# A minibinder for Treponema 4-diphosphocytidyl-2-C-methyl-D-erythritol kinase

The starting design is a 79-residue minibinder that lays its first strand alongside a strand of the target kinase.

Target sequence: MSDSITVLAPAKINLGLEIFPRRADGYHGLHSIFTTVGLFDEICVSKIDEKNTCIVDSFGMDLPNQNTITAAYKAFCVLTGIDLGVHVSIKKRIPSGGGLGGGSSDASSFIQSVNNLFKAGLGIDSLSAIAGKVGSDVFFFTYALSAQDGKRFSKFEPFAAVVEGRGEKVRQIQHRSDFSVLLVFPNVGVSTKDAYALVDETLDLERRRNKISLEEIYNLPVKNWSFKNDFTVPVSEKYAGIAEALIKLKSCGADFADMSGSGSTVFGIFEKKETALKAKVLLEKEFNLALCLGG

Starting design: GQGKTLYFNKDGKLILASIYNEGDSEMDELDVDETLEMLEELKEEYEENKDDMDEEERAAFEKFMNSLDYDEIKENLRQ

Modelled complex:
């Protein structure tokens, strides 16, 4: 009976990220494990009387990702033929453009919200078609939210998946909560476009021939993780703040550390929450941080 | 297990606390009282486990807890 719905938009990190050369369709293929982490935007979507209208208000940060909500709105309206009038309130906590998928998560949560609020009855195939119009990471969040029936803020389950193709091949795996994550936000902007340009200069198809599977790595103790993100080396070579964050996480006791997505967010994985807390204390004077305790 | 997220600004001030339970499919942003309760739970877990920690880990945890200003958290979260 509500004219509004509130939904969480989780962040994700990448555990391994292999980027393939640009395809004829203009997309890079990818192979990665995506896992949600406990940092969220909050999205409230309300019906309004004015048709063909999508008003977006953001709190806490500027609206650098307003295009993802507008893109999702347009794609939803085109697919469904529904004449939507909506107002969207976003409490932004996930740093924009940080490799955590904040904008893509917002878009997916918006799509699920309007699907529910307007009783459009879309299943995963239609929701994925809309996701594909918005962005490659939107597929992952769409599958994550579809597993949870798009319920209100208090009913989100963590989600992990192997992701392939341009991002549309999402296969759920068991989410792990036996470690803590320290997110480090370097004061560095890296656009996704620039990151792909750097990777395009360095791609080497031969690097694939010696890999154990991502799932095989994932199932090891975190101190034995050998995941590699193809963006990390070229991006960190250009942006010293990212390289410094990686080095410092490892010297502070992270069992594993890498960049998420195309950056600039760096994360450390800690089997012991006490070690994660120590790292937070040592790094807090240099970086903004988010600490997701598990275990 | 219960996940907890603590988000700090560059000055070390706590600006967000949340919890989620994997089994209950719940995530919740914590109000002032819930945040203080969660911090006390972390302190209790520390007291139970500190004999298994080394001196650097104990010192870091105690510095972490001492850096939290409960009165400031109450004021900041009232807004």
């Amino acid at each position: 009976m509500s004219d509004s719905i509130t939904v969480l938009a989780p962040a994700k990190i990448n555990l391994g990220l292999e980027i393939f050369p640009r395809r004829a369709d203009g997309y890079h293929g990818l192979h990665s494990i995506f896992t949600t982490v406990g940092l969220f935007d909050e999205i409230c979507v309300s019906k309004i009387d004015e048709k063909n209208t999508c008003i977006v208000d953001s709190f806490g940060m500027d609206l650098p990702n307003q295009n993802t909500i507008t893109a999702a709105y347009k794609a939803f309206c085109v697919l469904t033929g529904i004449d939507l009038g909506v107002h969207v309130s976003i409490k932004k906590r996930i740093p924009s453009g940080g490799g955590l998928g904040g904008g893509s998560s917002d878009a997916s949560s918006f799509i699920q919200s309007v699907n529910n609020l307007f009783k459009a009855g879309l299943g995963i195939d239609s929701l994925s078609a809309i996701a594909g119009k918005v962005g490659s990471d939107v597929f992952f969040f769409t599958y994550a939210l579809s597993a949870q029936d798009g319920k209100r803020f208090s009913k989100f389950e963590p989600f992990a998946a192997v992701v392939e193709g341009r991002g549309e091949k999402v296969r759920q795996i068991q989410h792990r909560s036996d470690f803590s994550v320290l997110l480090v936000f370097p004061n560095v902007g890296v656009s996704t476009k620039d990151a792909y340009a750097l990777v395009d200069e360095t791609l080497d198809l031969e690097r694939r021939r010696n890999k154990i599977s991502l799932e095989e790595i994932y199932n090891l103790p975190v101190k034995n993780w050998s995941f590699k993100n193809d963006f990390t080396v070229p991006v960190s070579e250009k942006y010293a703040g990212i390289a410094e964050a990686l080095i410092k996480l490892k010297s502070c006791g992270a069992d594993f550390a890498d960049m998420s997505g195309s950056g600039s967010t760096v994360f450390g994985i800690f089997e012991k929450k006490e070690t994660a807390l120590k790292a937070k204390v040592l790094l807090e004077k240099e970086f903004n941080l988010a600490l997701c305790l598990g275990g | 297990g219960q996940g907890k997220t603590l988000y700090f600004n560059k000055d070390g001030k706590l600006i967000l606390a949340s919890i989620y339970n994997e089994g209950d499919s719940e995530m919740d942003e914590l109000d002032v009282d819930e945040t203080l309760e969660m911090l006390e739970e972390l302190k209790e877990e520390y007291e139970e486990n500190k004999d298994d920690m080394d001196e650097e880990e104990r010192a870091a945890f105690e510095k972490f807890m001492n850096s939290l200003d409960y009165d400031e958290i109450k004021e900041n979260l009232r807004q």

Binder residues K4, L6 and F8 form backbone hydrogen bonds with target L293, L291 and L289. The binder's second helix lies against target residues 272–281, and the loop after its second strand reaches target L8, F40 and E157. All structures and binding outcomes here come from computation, with nothing measured in the lab.

Substitutions are always in the binder, and each design is compared with the working design, the best so far.

## The loop and its flanking strands and helices

What does M27->Q + E56->D do to the starting design? The pair is predicted to be deleterious, leaving no reliable pose. M27 had rested against target L8 and F40, and E56 formed a salt bridge with target K278. A more polar or a shorter side chain might weaken these contacts.

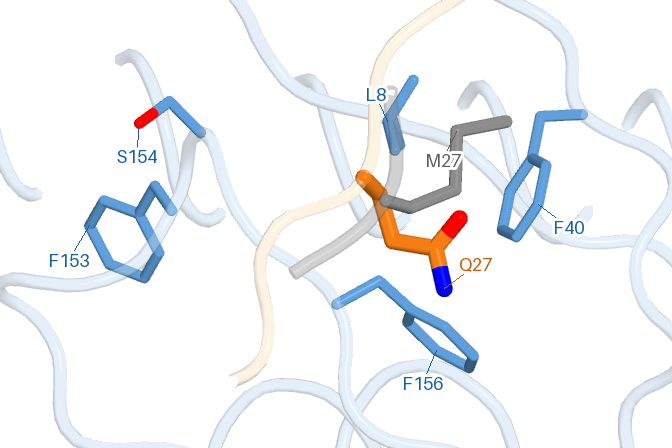
M27->Q near target L8 and F40, with the old side chain gray, the new one orange and target residues blue. The close-ups each come from a single predicted structure, whose polar contacts are dashed; some don't hold up in repeat predictions, and the text doesn't count them.

How does L6->T + E26->Y + D28->E + E57->V fare? It is predicted to be deleterious, and its placement is uncertain. E26 and D28 had little contact to lose, and L6 bonded through its backbone. Valine cannot keep E57's salt bridge to target K272, one possible cost.

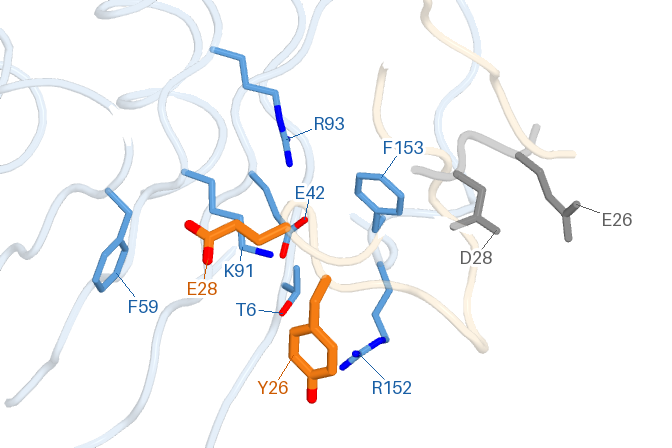
E26->Y and D28->E, overlaid on the earlier pose, near target E42, R93 and F153.

What about T5->V + S25->D? The prediction is deleterious, with no dependable pose. Both substitutions remove a hydroxyl: T5 hydrogen-bonded to the backbone of target G38, and S25 to target E157. Valine keeps threonine's shape but cannot make that bond.

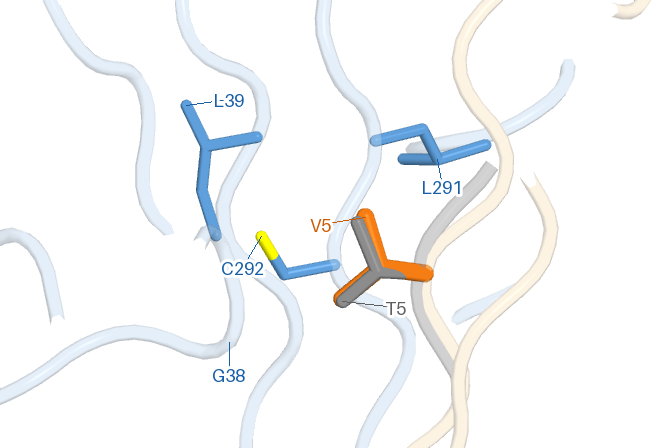
T5->V, overlaid on the earlier pose, beside target G38 and C292.

Does S25->A + L42->R help? It is predicted to be deleterious, and the binder cannot be placed with confidence. Alanine lacks the hydroxyl that bonded to target E157, while arginine brings charge to a greasy contact with target L293.

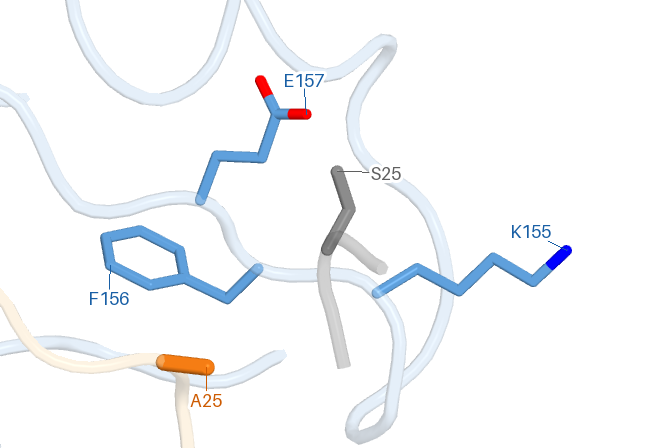
S25->A, overlaid on the earlier pose, near target F156 and E157.

What follows from E26->L + A60->Q? This combination is predicted to be deleterious, with an unresolved binding mode. E26 only grazed target K155 and F156, whereas A60 sat against target K278, where glutamine may be too bulky.

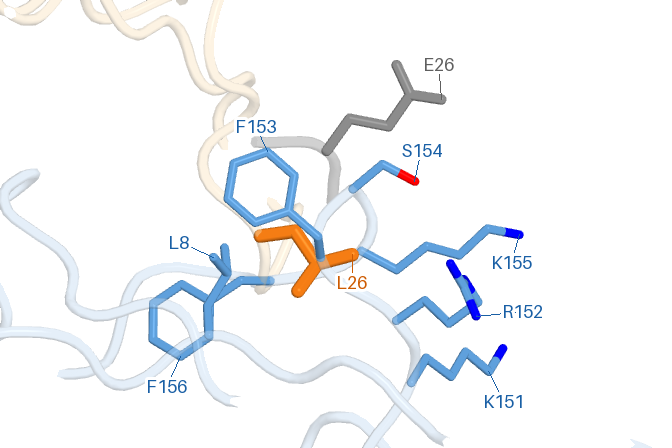
E26->L, overlaid on the earlier pose, near target L8, K155 and F156.

How does S25->D + E72->D compare? It is predicted to be strongly beneficial and becomes the working design. Position 25 gives up target E157 and brushes target S154 and K155, while binder K10 gains a backbone hydrogen bond with target K285. Position 72, in the third helix, has no lasting contact before or after. These contacts hardly explain the gain, and S25->D also appeared in a deleterious design, so its effect may depend on its companion.

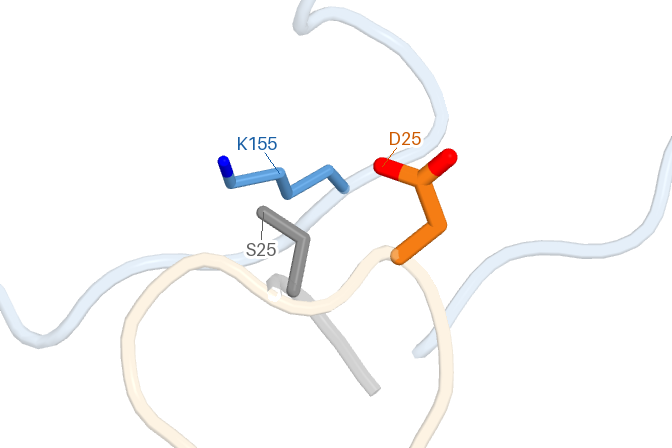
S25->D near target K155, with the old binder overlaid on the new pose.

## The first strand and its neighbors

What happens with Y7->W + M27->Q? The result is predicted to be deleterious. Tryptophan keeps target M61, F185 and A290, and trades target L289 for L39 and P95. Q27 stays against target L8 and F40 and adds a hydrogen bond to the latter's backbone. Binder E26 now approaches target E42, and repulsion may offset the new contacts.

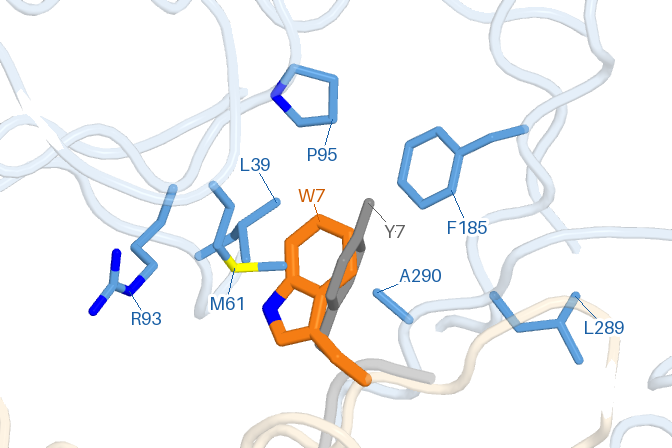
Y7->W among target L39, M61, P95, F185 and A290.

Is Q2->R + L6->M + F8->I + F64->A tolerated? The set is predicted to be strongly deleterious, and no convincing pose emerges. Q2 hardly met the target, and L6 paired through its backbone. F8 lay against target K280, and F64 covered target L277, K280 and V281, so losing both rings plausibly hollows out this patch.

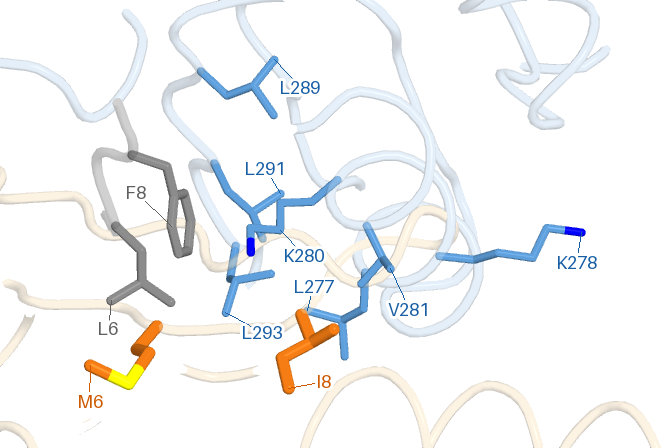
F8->I and L6->M, overlaid on the earlier pose, near target K280, L289 and L291.

What does T5->F + I15->L bring? A strongly deleterious effect is predicted, without a trustworthy pose. I15 had no regular target contact, but T5 fitted against target G38 and C292. Like valine earlier, phenylalanine cannot hydrogen-bond to that glycine's backbone, and it needs much more room.

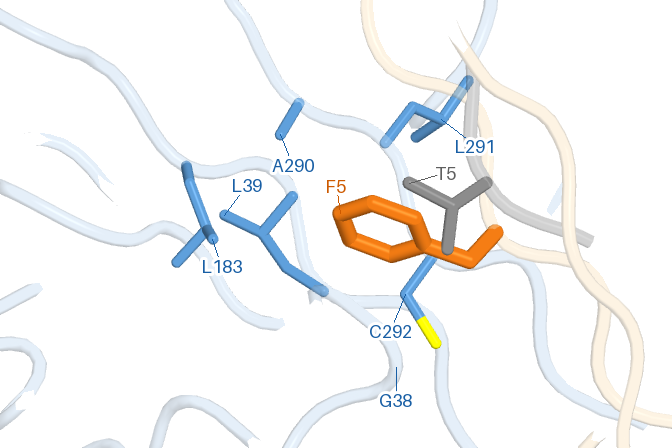
T5->F beside target G38, L39 and C292.

And F8->I + G12->A + D24->N + M27->V? Together they are predicted to be strongly deleterious, leaving the placement in doubt. G12 and D24 only skimmed the target. The β-branched replacements at 8 and 27 may not reach as well toward target K280 and target L8 and F40, respectively.

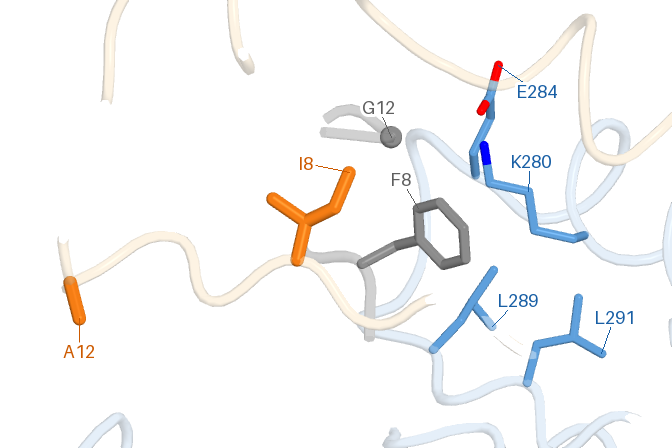
F8->I and G12->A, overlaid on the earlier pose, near target K280 and E284.

## The loop and first helix

Where does E26->I + M27->Q + E29->D + Y46->F lead? It is predicted to be strongly beneficial, and all four substitutions enter the working design. E26 scarcely reached target L8, but I26 nestles against target L8, F40 and F156 and forms a backbone hydrogen bond with target S154. Q27 leaves the interface, so position 26 takes over that hydrophobic patch.

D29 keeps the salt bridge to target R93 and adds one to target K91. F46 meets target K273, E274 and L277, where tyrosine had no persistent contact.

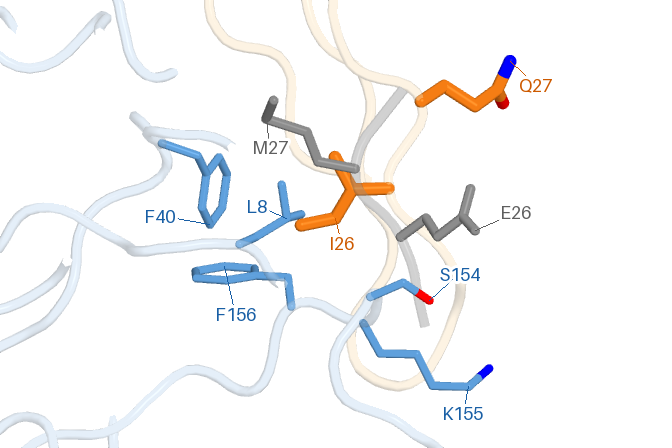
E26->I and M27->Q near target L8, F40 and F156.

What if two of these are reversed, with I26->E + F46->Y? The reversal is predicted to be strongly deleterious. E26 leaves the hydrophobic patch for target T6 and the like-charged target E42, and Y46 loses contact. Since Q27 and D29 remain, the gain appears to need I26, F46 or both.

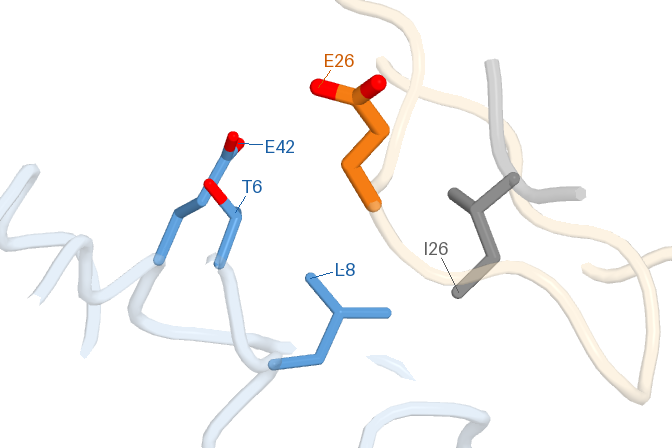
I26->E near target T6, L8 and E42, with the old binder overlaid on the new pose.

## Across the strands, loop and second helix

How does N21->E + L42->Y + E56->A + E57->Q turn out? It is predicted to be strongly deleterious, with no settled pose. N21 was peripheral, but the other substitutions enlarge the side chain against target L293 and remove the charges that paired with target K278 and K272.

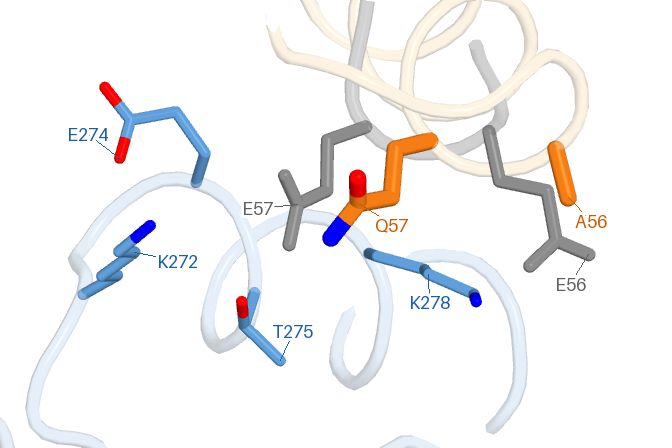
E57->Q and E56->A near target K272, T275 and K278.

What comes of Y7->H + L16->N + D25->Y + D28->E? The predicted effect is strongly deleterious. Histidine retains target A290 but loses F185 and L289, perhaps because its ring is smaller and more polar. N16 still touches target R93. Y25 loses the hydrogen bond that D25 now makes to target S154, and E28 loses D28's salt bridge to target R93.

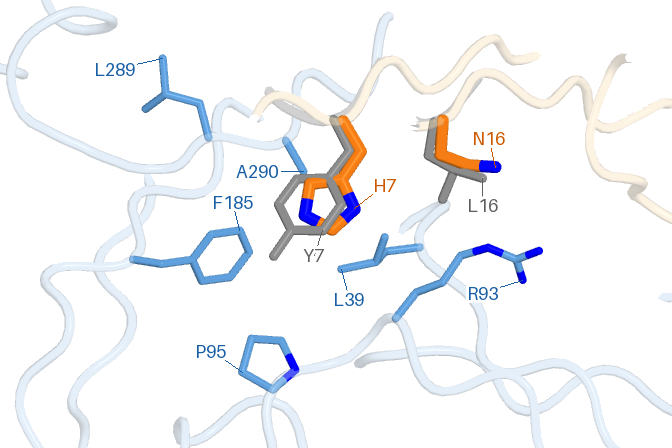
Y7->H and L16->N near target R93, F185, L289 and A290.

Does D24->E + I26->V + E57->Q + F61->N change anything? It is predicted to be neutral, so the working design stays. Position 24 remains peripheral, and valine keeps isoleucine's contacts. Q57 loses the salt bridge to target K272 but still hydrogen-bonds to target T275. N61 keeps target L277 and adds a bond to the backbone of target E274, which may compensate.

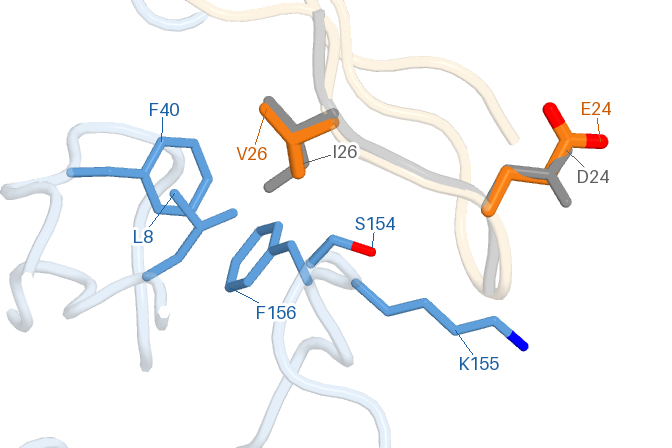
I26->V and D24->E near target L8, F40 and F156.

What is the effect of K10->N + E57->A? The pair is predicted to be deleterious and is not kept. N10 loses the backbone hydrogen bond to target N288. A57 only brushes target E274 and K278, with no bond to target K272 or T275. Glutamine's showing in the neutral design suggests that length and hydrogen bonding may matter more here than charge.

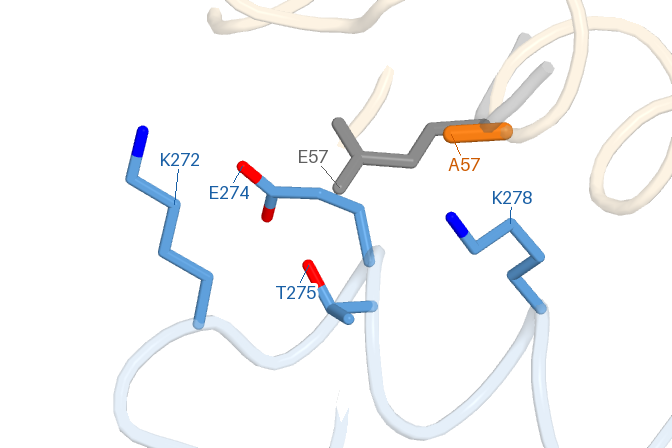
E57->A near target K272, E274, T275 and K278.

## The whole interface

The best design carries S25->D + E26->I + M27->Q + E29->D + Y46->F + E72->D. It has a confidently modelled interface and is predicted to be a large improvement on the start.

Final design: GQGKTLYFNKDGKLILASIYNEGDDIQDDLDVDETLEMLEELKEEFEENKDDMDEEERAAFEKFMNSLDYDDIKENLRQ

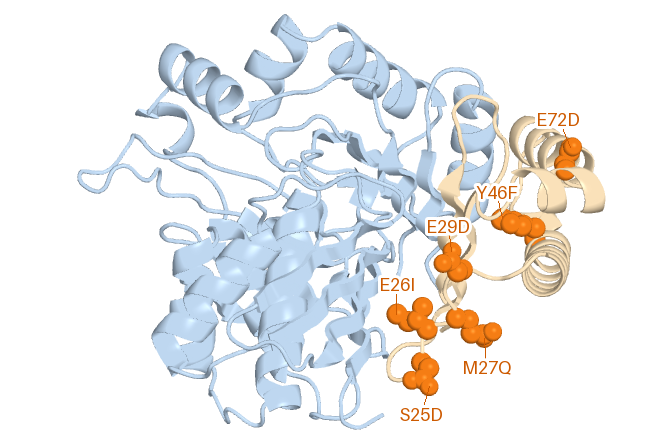
The final complex, with the target pale blue, the binder pale orange and the substituted side chains as orange spheres.

Because substitutions came in groups, single-position preferences are inferences. The predictions favor a binder strand paired with target L289–L293, with T5 bonding to target G38, Y7 against target F185 and F8 against target K280.

In the loop, they favor isoleucine or valine at 26 for target L8, F40 and F156, with aspartates at 25 for target S154 and at 28 and 29 for the basic target K91/R93 patch. On the helices, they favor leucine at 42 for target L293, phenylalanines at 46 and 64 for target L277, an acid at 56 for target K278, and a long polar side chain at 57 for target T275.

The predictions argue against glutamate at 26 near target E42, losing the hydroxyl at 5, replacing the rings at 7, 8 and 64, and putting a nonpolar side chain at 57.